The target was nitroreductase: MQEEVQHLAGEDFCYLTTTGRRSGKAHTIEIWFALNDTTLYLLSGGRDRADWVKNIHQQPAVQVRLGPTTYMGRARILARGTEDELARQIVFAKYAARSTDDLTEWSRASLAVAIDLLNEVK

The starting antibody Fv, numbered sequentially along each chain, was: VH: QVQLQQSGPRLVRPSQTLSLTCAISGDSVSRKRVPWSWIRQSPSRGLEWLGRTVNDYLWFNDYAVSVKSRITVNPDTSRNQFTLQLNSVTPEDTALYYCAREVTIGDAKFLAYWGQGTLVTVSS VL: QSALTQPASVSGSPGQSITISCTGTSSNVGNDFGVSWYQQHPDKAPKVLLYDDFNRPSGVSSRFSGSKSGNTASLTISGLQAEDQADYHCSSYTYDNTWVFGGGTKLTVL

Folding the sequences together gives this model.
């Protein structure tokens, strides 16, 4: 799993599927990510007001599609600390190199979320 | 700095095809997962998104239902531009046409870069 | 026949605060993509003011703020200035990969 996931670190987007907190139905978004080992890091510009963040707060079990492969995952909303700073740093570094937009304020102000990838969905 | 420069005829007869071009500088039309859109504006309908093209391994198009049967948006990677073709036009297609580049930041999307606008009149 | 509903016009005096509403459905304003707001001066292309309901791009004044409750988003302009006189448009992205716009609001500064 780790070597297979590392080949997908260069993808521009992952596709995060959360469980709707009111509907109970699957809900998929396209979102920027950075990978460290087998953990995905995401930033939410809407912070805890974003519906996908509210959904993972209620149900942290998620699915993530990277390229052709879908994984089960467990989401963690990060508190201030070392992992939070890592998340911001690696997401910023990945997309600042690819973007003409200024990401400085967005990366500083966003809420960081980690997703621990578990197993491939078959 | 990303800039979008539009060109094309400003008068089109009914039943003909409206064709507009959007030239890009400071970016590439082929940049992965960056959609390139056309929007129009009229006094009666305000801003109306028409469609887009996006390079996502293959080229994909998304079109507004209202024009889906008549619209084509194509990239031209050799000239770093993209085009709008709207077939079988009527006077209701008279509008100010804009091209635009979508921006994604994280999970958020918005239309950050706009062309200067081209007023197209459909009239006999 | 805009997909999103905005008031046709609002007005205010310099220094006041005004709010422009944008009402849609759970399929657009109420969805996960957030609402974006655009300012358009006469004879100019729209310029983004807010995205994702309340985020400001670099260079946009903190006098512009946004909020959302249910299927209604709002743009608030505080400390109104003469140069704020313009048209204001809301927009939403949908899960069908389409954009929808409000009908626009003309702001007059008295």
């Amino acid at each position: 799993m780790q070597e297979e996931v590392q080949h997908l670190a260069g993808e521009d987007f992952c596709y995060l599927t959360t469980t709707g907190r009111r509907s109970g139905k699957a809900h998929t978004i396209e979102i920027w990510f950075a990978l460290n080992d087998t953990t995905l890091y995401l930033l939410s510009g809407g912070r805890d007001r974003a519906d996908w963040v509210k959904n993972i707060h209620q149900q942290p079990a998620v699915q993530v599609r990277l390229g052709p492969t879908t994984y089960m995952g467990r989401a963690r909303i990060l508190a201030r600390g070392t992992e939070d700073e890592l998340a911001r740093q690696i997401v910023f570094a990945k997309y600042a190199a690819r973007s003409t937009d200024d990401l400085t304020e967005w990366s500083r102000a966003s809420l960081a979320v980690a997703i621990d990838l578990l197993n491939e969905v078959k | 700095q990303v800039q979008l420069q539009q060109s094309g005829p400003r008068l089109v007869r009914p039943s003909q095809t409206l064709s507009l071009t959007c030239a890009i500088s400071g970016d590439s039309v082929s940049r992965k997962r960056v959609p390139w859109s056309w929007i129009r504006q009229s006094p009666s309908r305000g801003l109306e998104w028409l469609g887009r093209t996006v390079n996502d391994y293959l080229w994909f198009n998304d079109y507004a239902v209202s024009v889906k049967s008549r619209i084509t948006v194509n990239p031209d990677t050799s000239r770093n531009q993209f085009t709008l073709q709207l077939n079988s036009v009527t006077p209701e297609d008279t509008a100010l046409y804009y091209c635009a580049r979508e921006v994604t930041i994280g999970d958020a999307k918005f239309l950050a870069y706009w062309g200067q606008g081209t007023l197209v009149t459909v009239s006999s | 026949q805009s997909a999103l509903t905005q008031p046709a016009s609002v007005s205010g005096s310099p220094g006041q605060s005004i709010t422009i509403s944008c009402t849609g459905t759970s399929s657009n304003v109420g969805n996960d993509f957030g609402v974006s707001w655009y300012q358009q001066h006469p004879d100019k292309a729209p310029k983004v003011l807010l995205y994702d309901d309340f985020n400001r791009p670099s260079g946009v004044s903190s006098r512009f703020s946004g909020s959302k409750s249910g299927n209604t988003a709002s743009l608030t302009i505080s400390g109104l200035q003469a140069e704020d006189q313009a048209d204001y448009h809301c927009s939403s992205y949908t899960y069908d990969n389409t954009w929808v716009f409000g009908g626009g609001t003309k702001l007059t500064v008295l």

All structures and binding outcomes here were predicted from modeled complexes, not measured.

The first mutant combined light-chain D to R at position 32 and F to N at position 54. D32 lay against target I29, near the like-charged D51, while F54 rested on target G46 and R49. Predicted binding worsened against the starting design, which served as the reference. No reliable pose emerged, and neither substitution could be blamed individually.

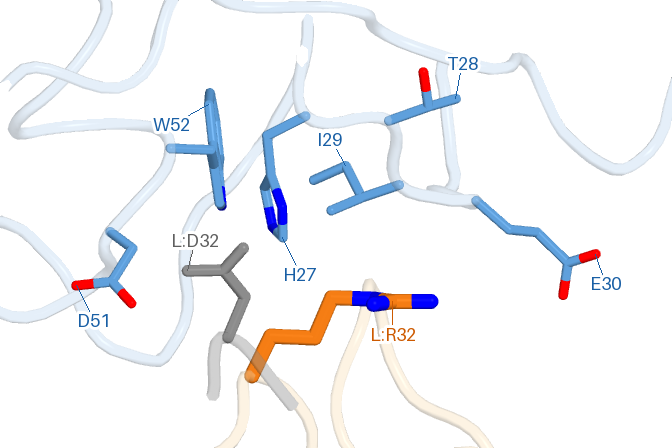
Light-chain D to R at position 32 near target H27, I29 and D51, with the old side chain gray, the new one orange and target residues blue. Here and below, any dashes link polar atoms that lie close in one sampled model; the description keeps to bonds found in a majority of the models.

Light-chain D to V at position 32 replaced the same acid beside target I29 and D51. This mutant looked like a worse binder than the reference in the prediction. Valine could not be placed confidently, but removing the like charge was evidently not enough to help.

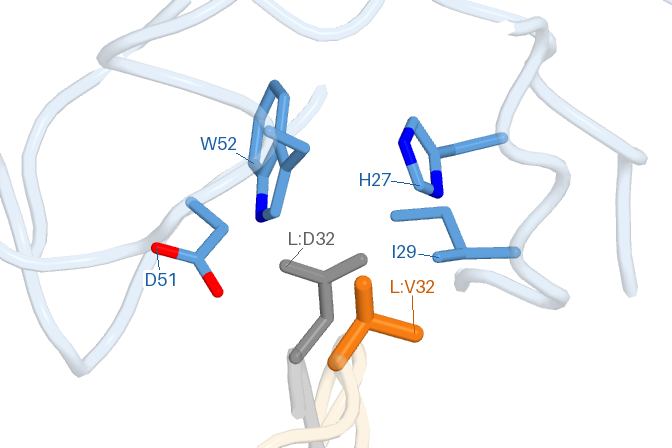
Light-chain D to V at position 32 near target H27, I29 and D51.

Next came heavy-chain R to D at position 101 with G to T at position 106. R101 formed a salt bridge with target D101, and G106 made a backbone-to-backbone hydrogen bond with target W32. On this prediction, the pair weakened binding. The pose was uncertain, though an acid facing an acid could repel, and threonine might have crowded the backbone pairing.

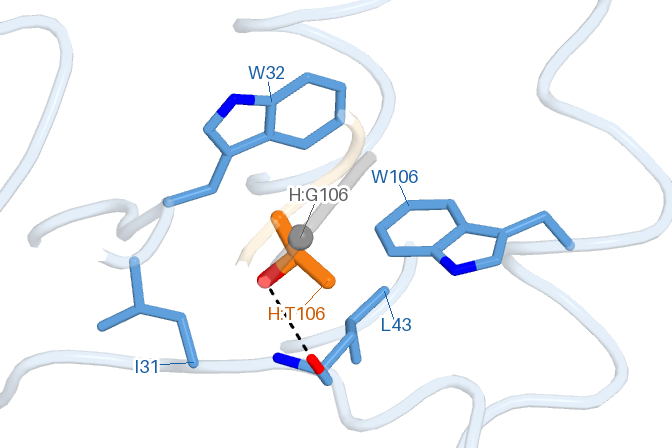
Heavy-chain G to T at position 106 near target I31, W32 and W106.

Light-chain D to R at position 32 was then paired with F to D at position 54, again replacing the residues against target I29, G46 and R49. Predicted affinity fell below the reference. There was no dependable pose, so offering opposite charges to target D51 and R49 brought no visible benefit.

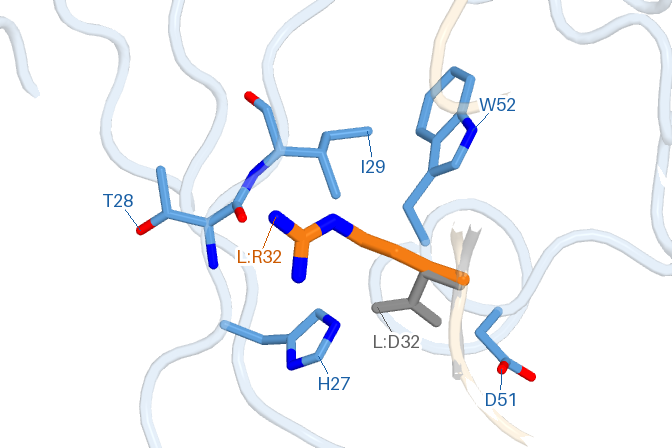
Light-chain D to R at position 32, overlaid on the reference pose, near target I29 and D51.

Heavy-chain V to N at position 103 altered a CDR-H3 residue that leaned on target D101. The modeled complex showed impaired binding. Its geometry was unresolved, but the polar amide may have been a poor substitute for valine's compact packing surface.

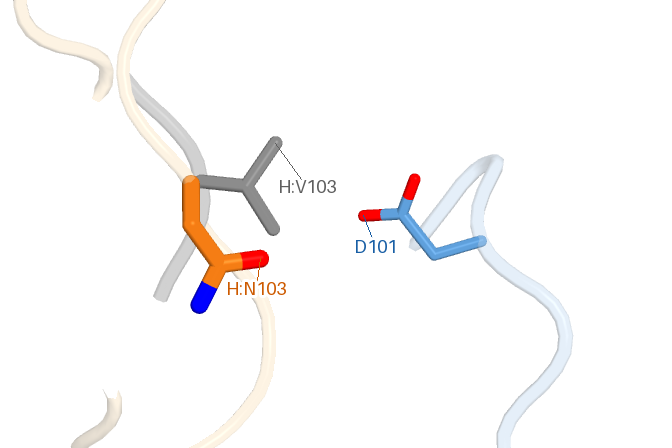
Heavy-chain V to N at position 103, overlaid on the reference pose, beside target D101.

Heavy-chain I to V at position 105 shortened a side chain nestled among target W32, L103 and W106. The bottom line was poorer predicted binding. No trustworthy pose was available, though losing a carbon plausibly left this hydrophobic patch underfilled.

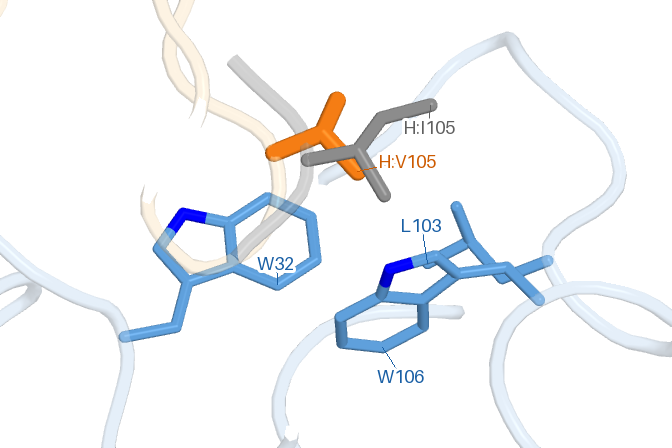
Heavy-chain I to V at position 105 among target W32, L103 and W106.

Another mutant joined heavy-chain R to N at position 33 with I to N at position 105. R33 touched target F13 and formed a salt bridge with D12, while I105 occupied the hydrophobic patch. The computed verdict was worse binding. The new contacts were uncertain, and either losing the charge or putting an amide against nonpolar residues could have been responsible.

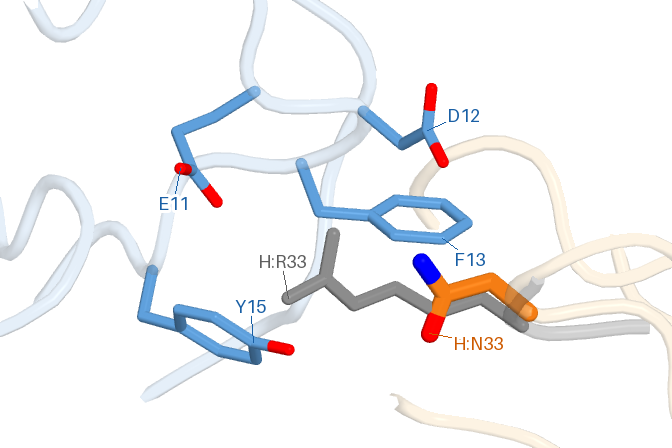
Heavy-chain R to N at position 33, overlaid on the reference pose, near target D12 and F13.

Heavy-chain I to M at position 105 changed the residue against target W32, L103 and W106 again. In the model it looked like a far better binder, and it became the reference. Methionine touched L103 and W106 but not W32. Its flexible, unbranched chain may have settled more easily, although the contacts did not explain so large a gain.

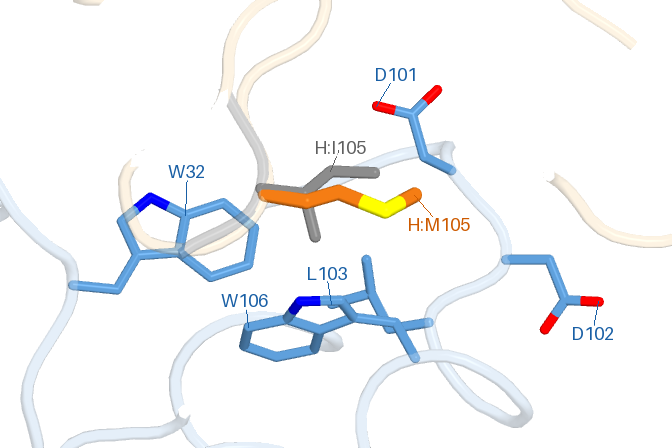
Heavy-chain I to M at position 105 near target W32, L103 and W106.

Heavy-chain D to V at position 107 replaced an acid that lay on target I31 and hydrogen-bonded to W52. The prediction was much stronger binding, and the substitution was carried forward. Valine contacted both target I29 and I31, suggesting that this nonpolar strand surface suited a hydrocarbon better than a charge that had to shed water. Elsewhere, heavy-chain D27 and R101 gained hydrogen bonds to target T100, while heavy-chain R33 lost contact with target F13.

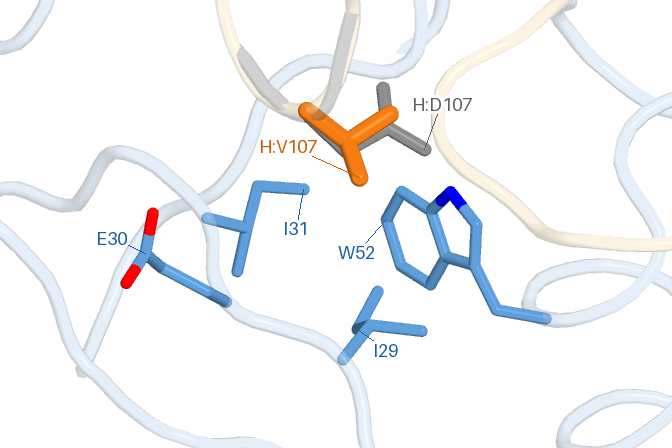
Heavy-chain D to V at position 107 near target I29, I31 and W52.

Light-chain D to Q at position 32 followed. By now D32 hydrogen-bonded to target H27 and sat against H27 and I29, still close to D51. Computed affinity decreased relative to the reference. Glutamine kept only the I29 contact, so the interaction with H27 probably outweighed any repulsion from D51.

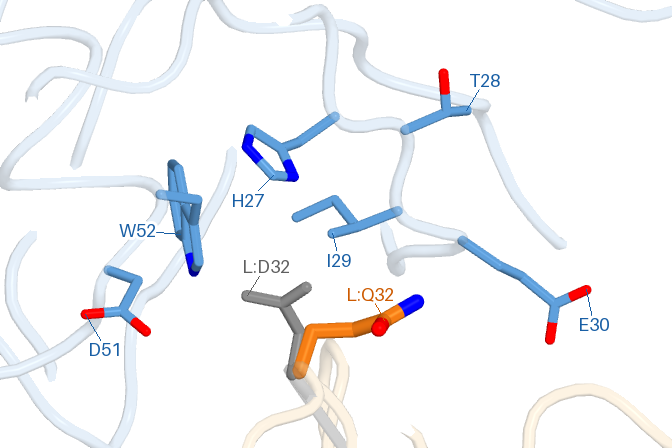
Light-chain D to Q at position 32 near target H27, I29 and D51.

Heavy-chain L to R at position 58 came with light-chain Y to S at position 95. L58 had no consistent target contact, and Y95 only grazed target T28 and I29. The modeled complex showed improved binding and became the reference. Neither new residue steadily touched the target, leaving the gain unexplained and not attributable to either alone.

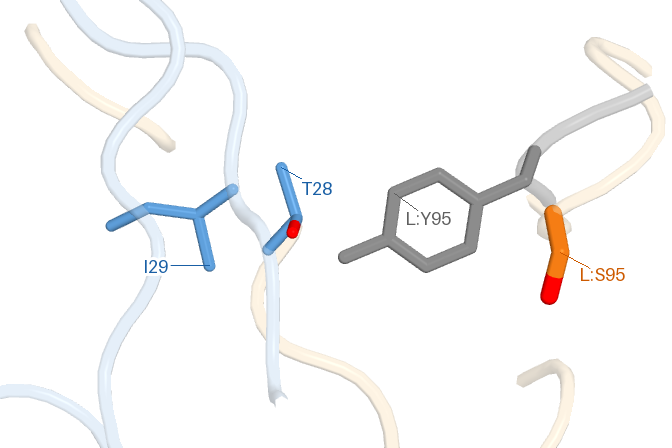
Light-chain Y to S at position 95 near target T28 and I29.

Heavy-chain G to S at position 26 and D to F at position 27 were tested together. G26 brushed target T100, and D27 hydrogen-bonded to it. The result was poorer predicted binding. S26 made no lasting contact, and F27 rested on T100 without the hydrogen bond. Losing that bond was a plausible cost, as was losing glycine's flexibility.

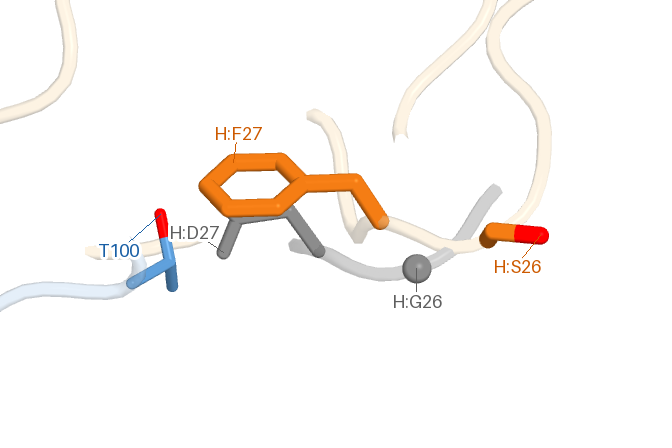
Heavy-chain G to S at position 26 and D to F at position 27 near target T100.

Heavy-chain V to I at position 107 and light-chain F to W at position 54 enlarged two interface residues. V107 lay on target I29 and I31, and F54 on target G46 and R49. Binding worsened in the prediction. Both replacements kept the same partners, hinting that the extra bulk fitted less well at one or both sites.

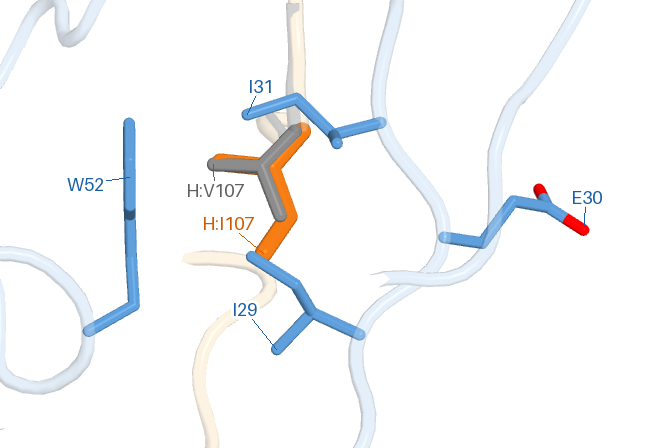
Heavy-chain V to I at position 107 near target I29 and I31.

Light-chain N to V at position 55 was combined with N to K at position 97. N55 hydrogen-bonded to the backbone of target G45, while N97 had no regular target partner. The mutant was predicted to be a better binder and became the reference. V55 sat against G45, K97 made no stable contact, and the backbone of light-chain G66 gained a hydrogen bond to target R49. That target loop may have seated better, but the substitutions were not tested separately.

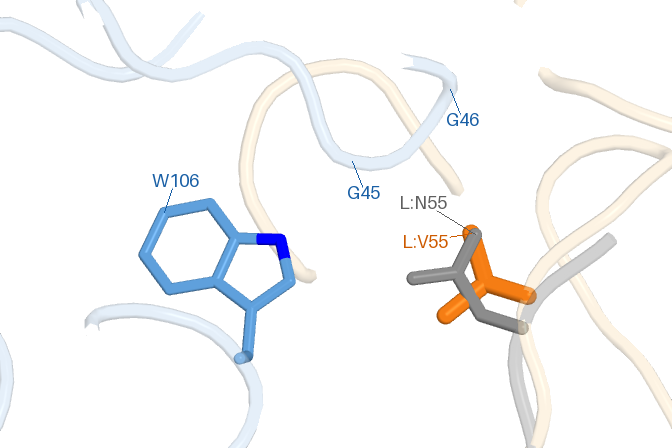
Light-chain N to V at position 55 near target G45, G46 and W106.

Heavy-chain G to A at position 26 accompanied Y to F at position 113. G26 skimmed target T100, and Y113 hydrogen-bonded to target D101. On this prediction, binding was about the same, so the reference stayed. A26 and F113 only brushed those respective partners, suggesting that the tyrosine's hydrogen bond was dispensable, unless alanine offset its loss.

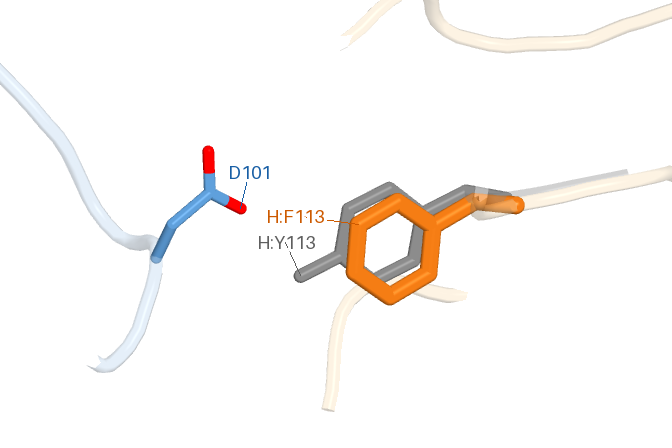
Heavy-chain Y to F at position 113 beside target D101.

Heavy-chain M to I at position 105 restored the starting residue where methionine now touched target W32, L103 and W106. Predicted affinity roughly matched the reference, and methionine was retained. Isoleucine reached the same residues, although heavy-chain T104 lost contact with target W32 and light-chain D52 lost its hydrogen bond to target G46. Methionine's earlier advantage therefore seemed to depend on the surrounding sequence.

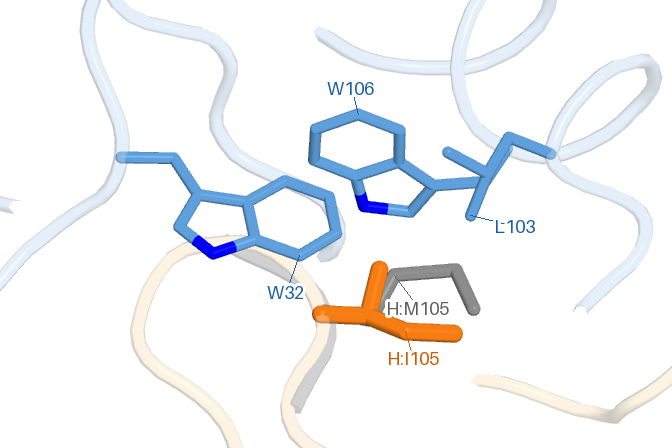
Heavy-chain M to I at position 105 among target W32, L103 and W106.

The best design, predicted to bind far better than the start, carried heavy-chain R58, M105 and V107 with light-chain V55, S95 and K97: VH: QVQLQQSGPRLVRPSQTLSLTCAISGDSVSRKRVPWSWIRQSPSRGLEWLGRTVNDYRWFNDYAVSVKSRITVNPDTSRNQFTLQLNSVTPEDTALYYCAREVTMGVAKFLAYWGQGTLVTVSS VL: QSALTQPASVSGSPGQSITISCTGTSSNVGNDFGVSWYQQHPDKAPKVLLYDDFVRPSGVSSRFSGSKSGNTASLTISGLQAEDQADYHCSSYTSDKTWVFGGGTKLTVL

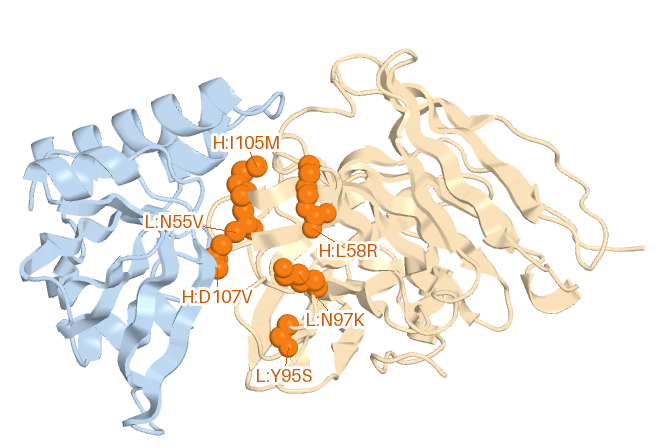
The final complex, with the target pale blue, the binder pale orange and side chains differing from the start as orange spheres.

Overall, the predictions favored an interface built around a hydrophobic CDR-H3. On the heavy chain, that meant methionine at 105 against target W32, L103 and W106, with isoleucine comparable in the final background. It also meant valine at 107 on target I29 and I31, valine at 103 against target D101, and glycine at 106 pairing with the target W32 backbone. Around this core, heavy-chain R33, R101 and K109 met target D12, D101 and E30, respectively, and heavy-chain D27 hydrogen-bonded to target T100, although none of these polar residues was tested alone.

On the light chain, the models favored aspartate at 32 beside target H27, and the best design covered the target's G45, G46 and R49 loop with D52, F54 and V55. The single substitutions to avoid were valine at heavy-chain 105, asparagine at heavy-chain 103, a return to aspartate at heavy-chain 107, and valine or glutamine at light-chain 32. Paired substitutions that removed a salt-bridging arginine, or enlarged heavy-chain 107 and light-chain 54 together, were also disfavored.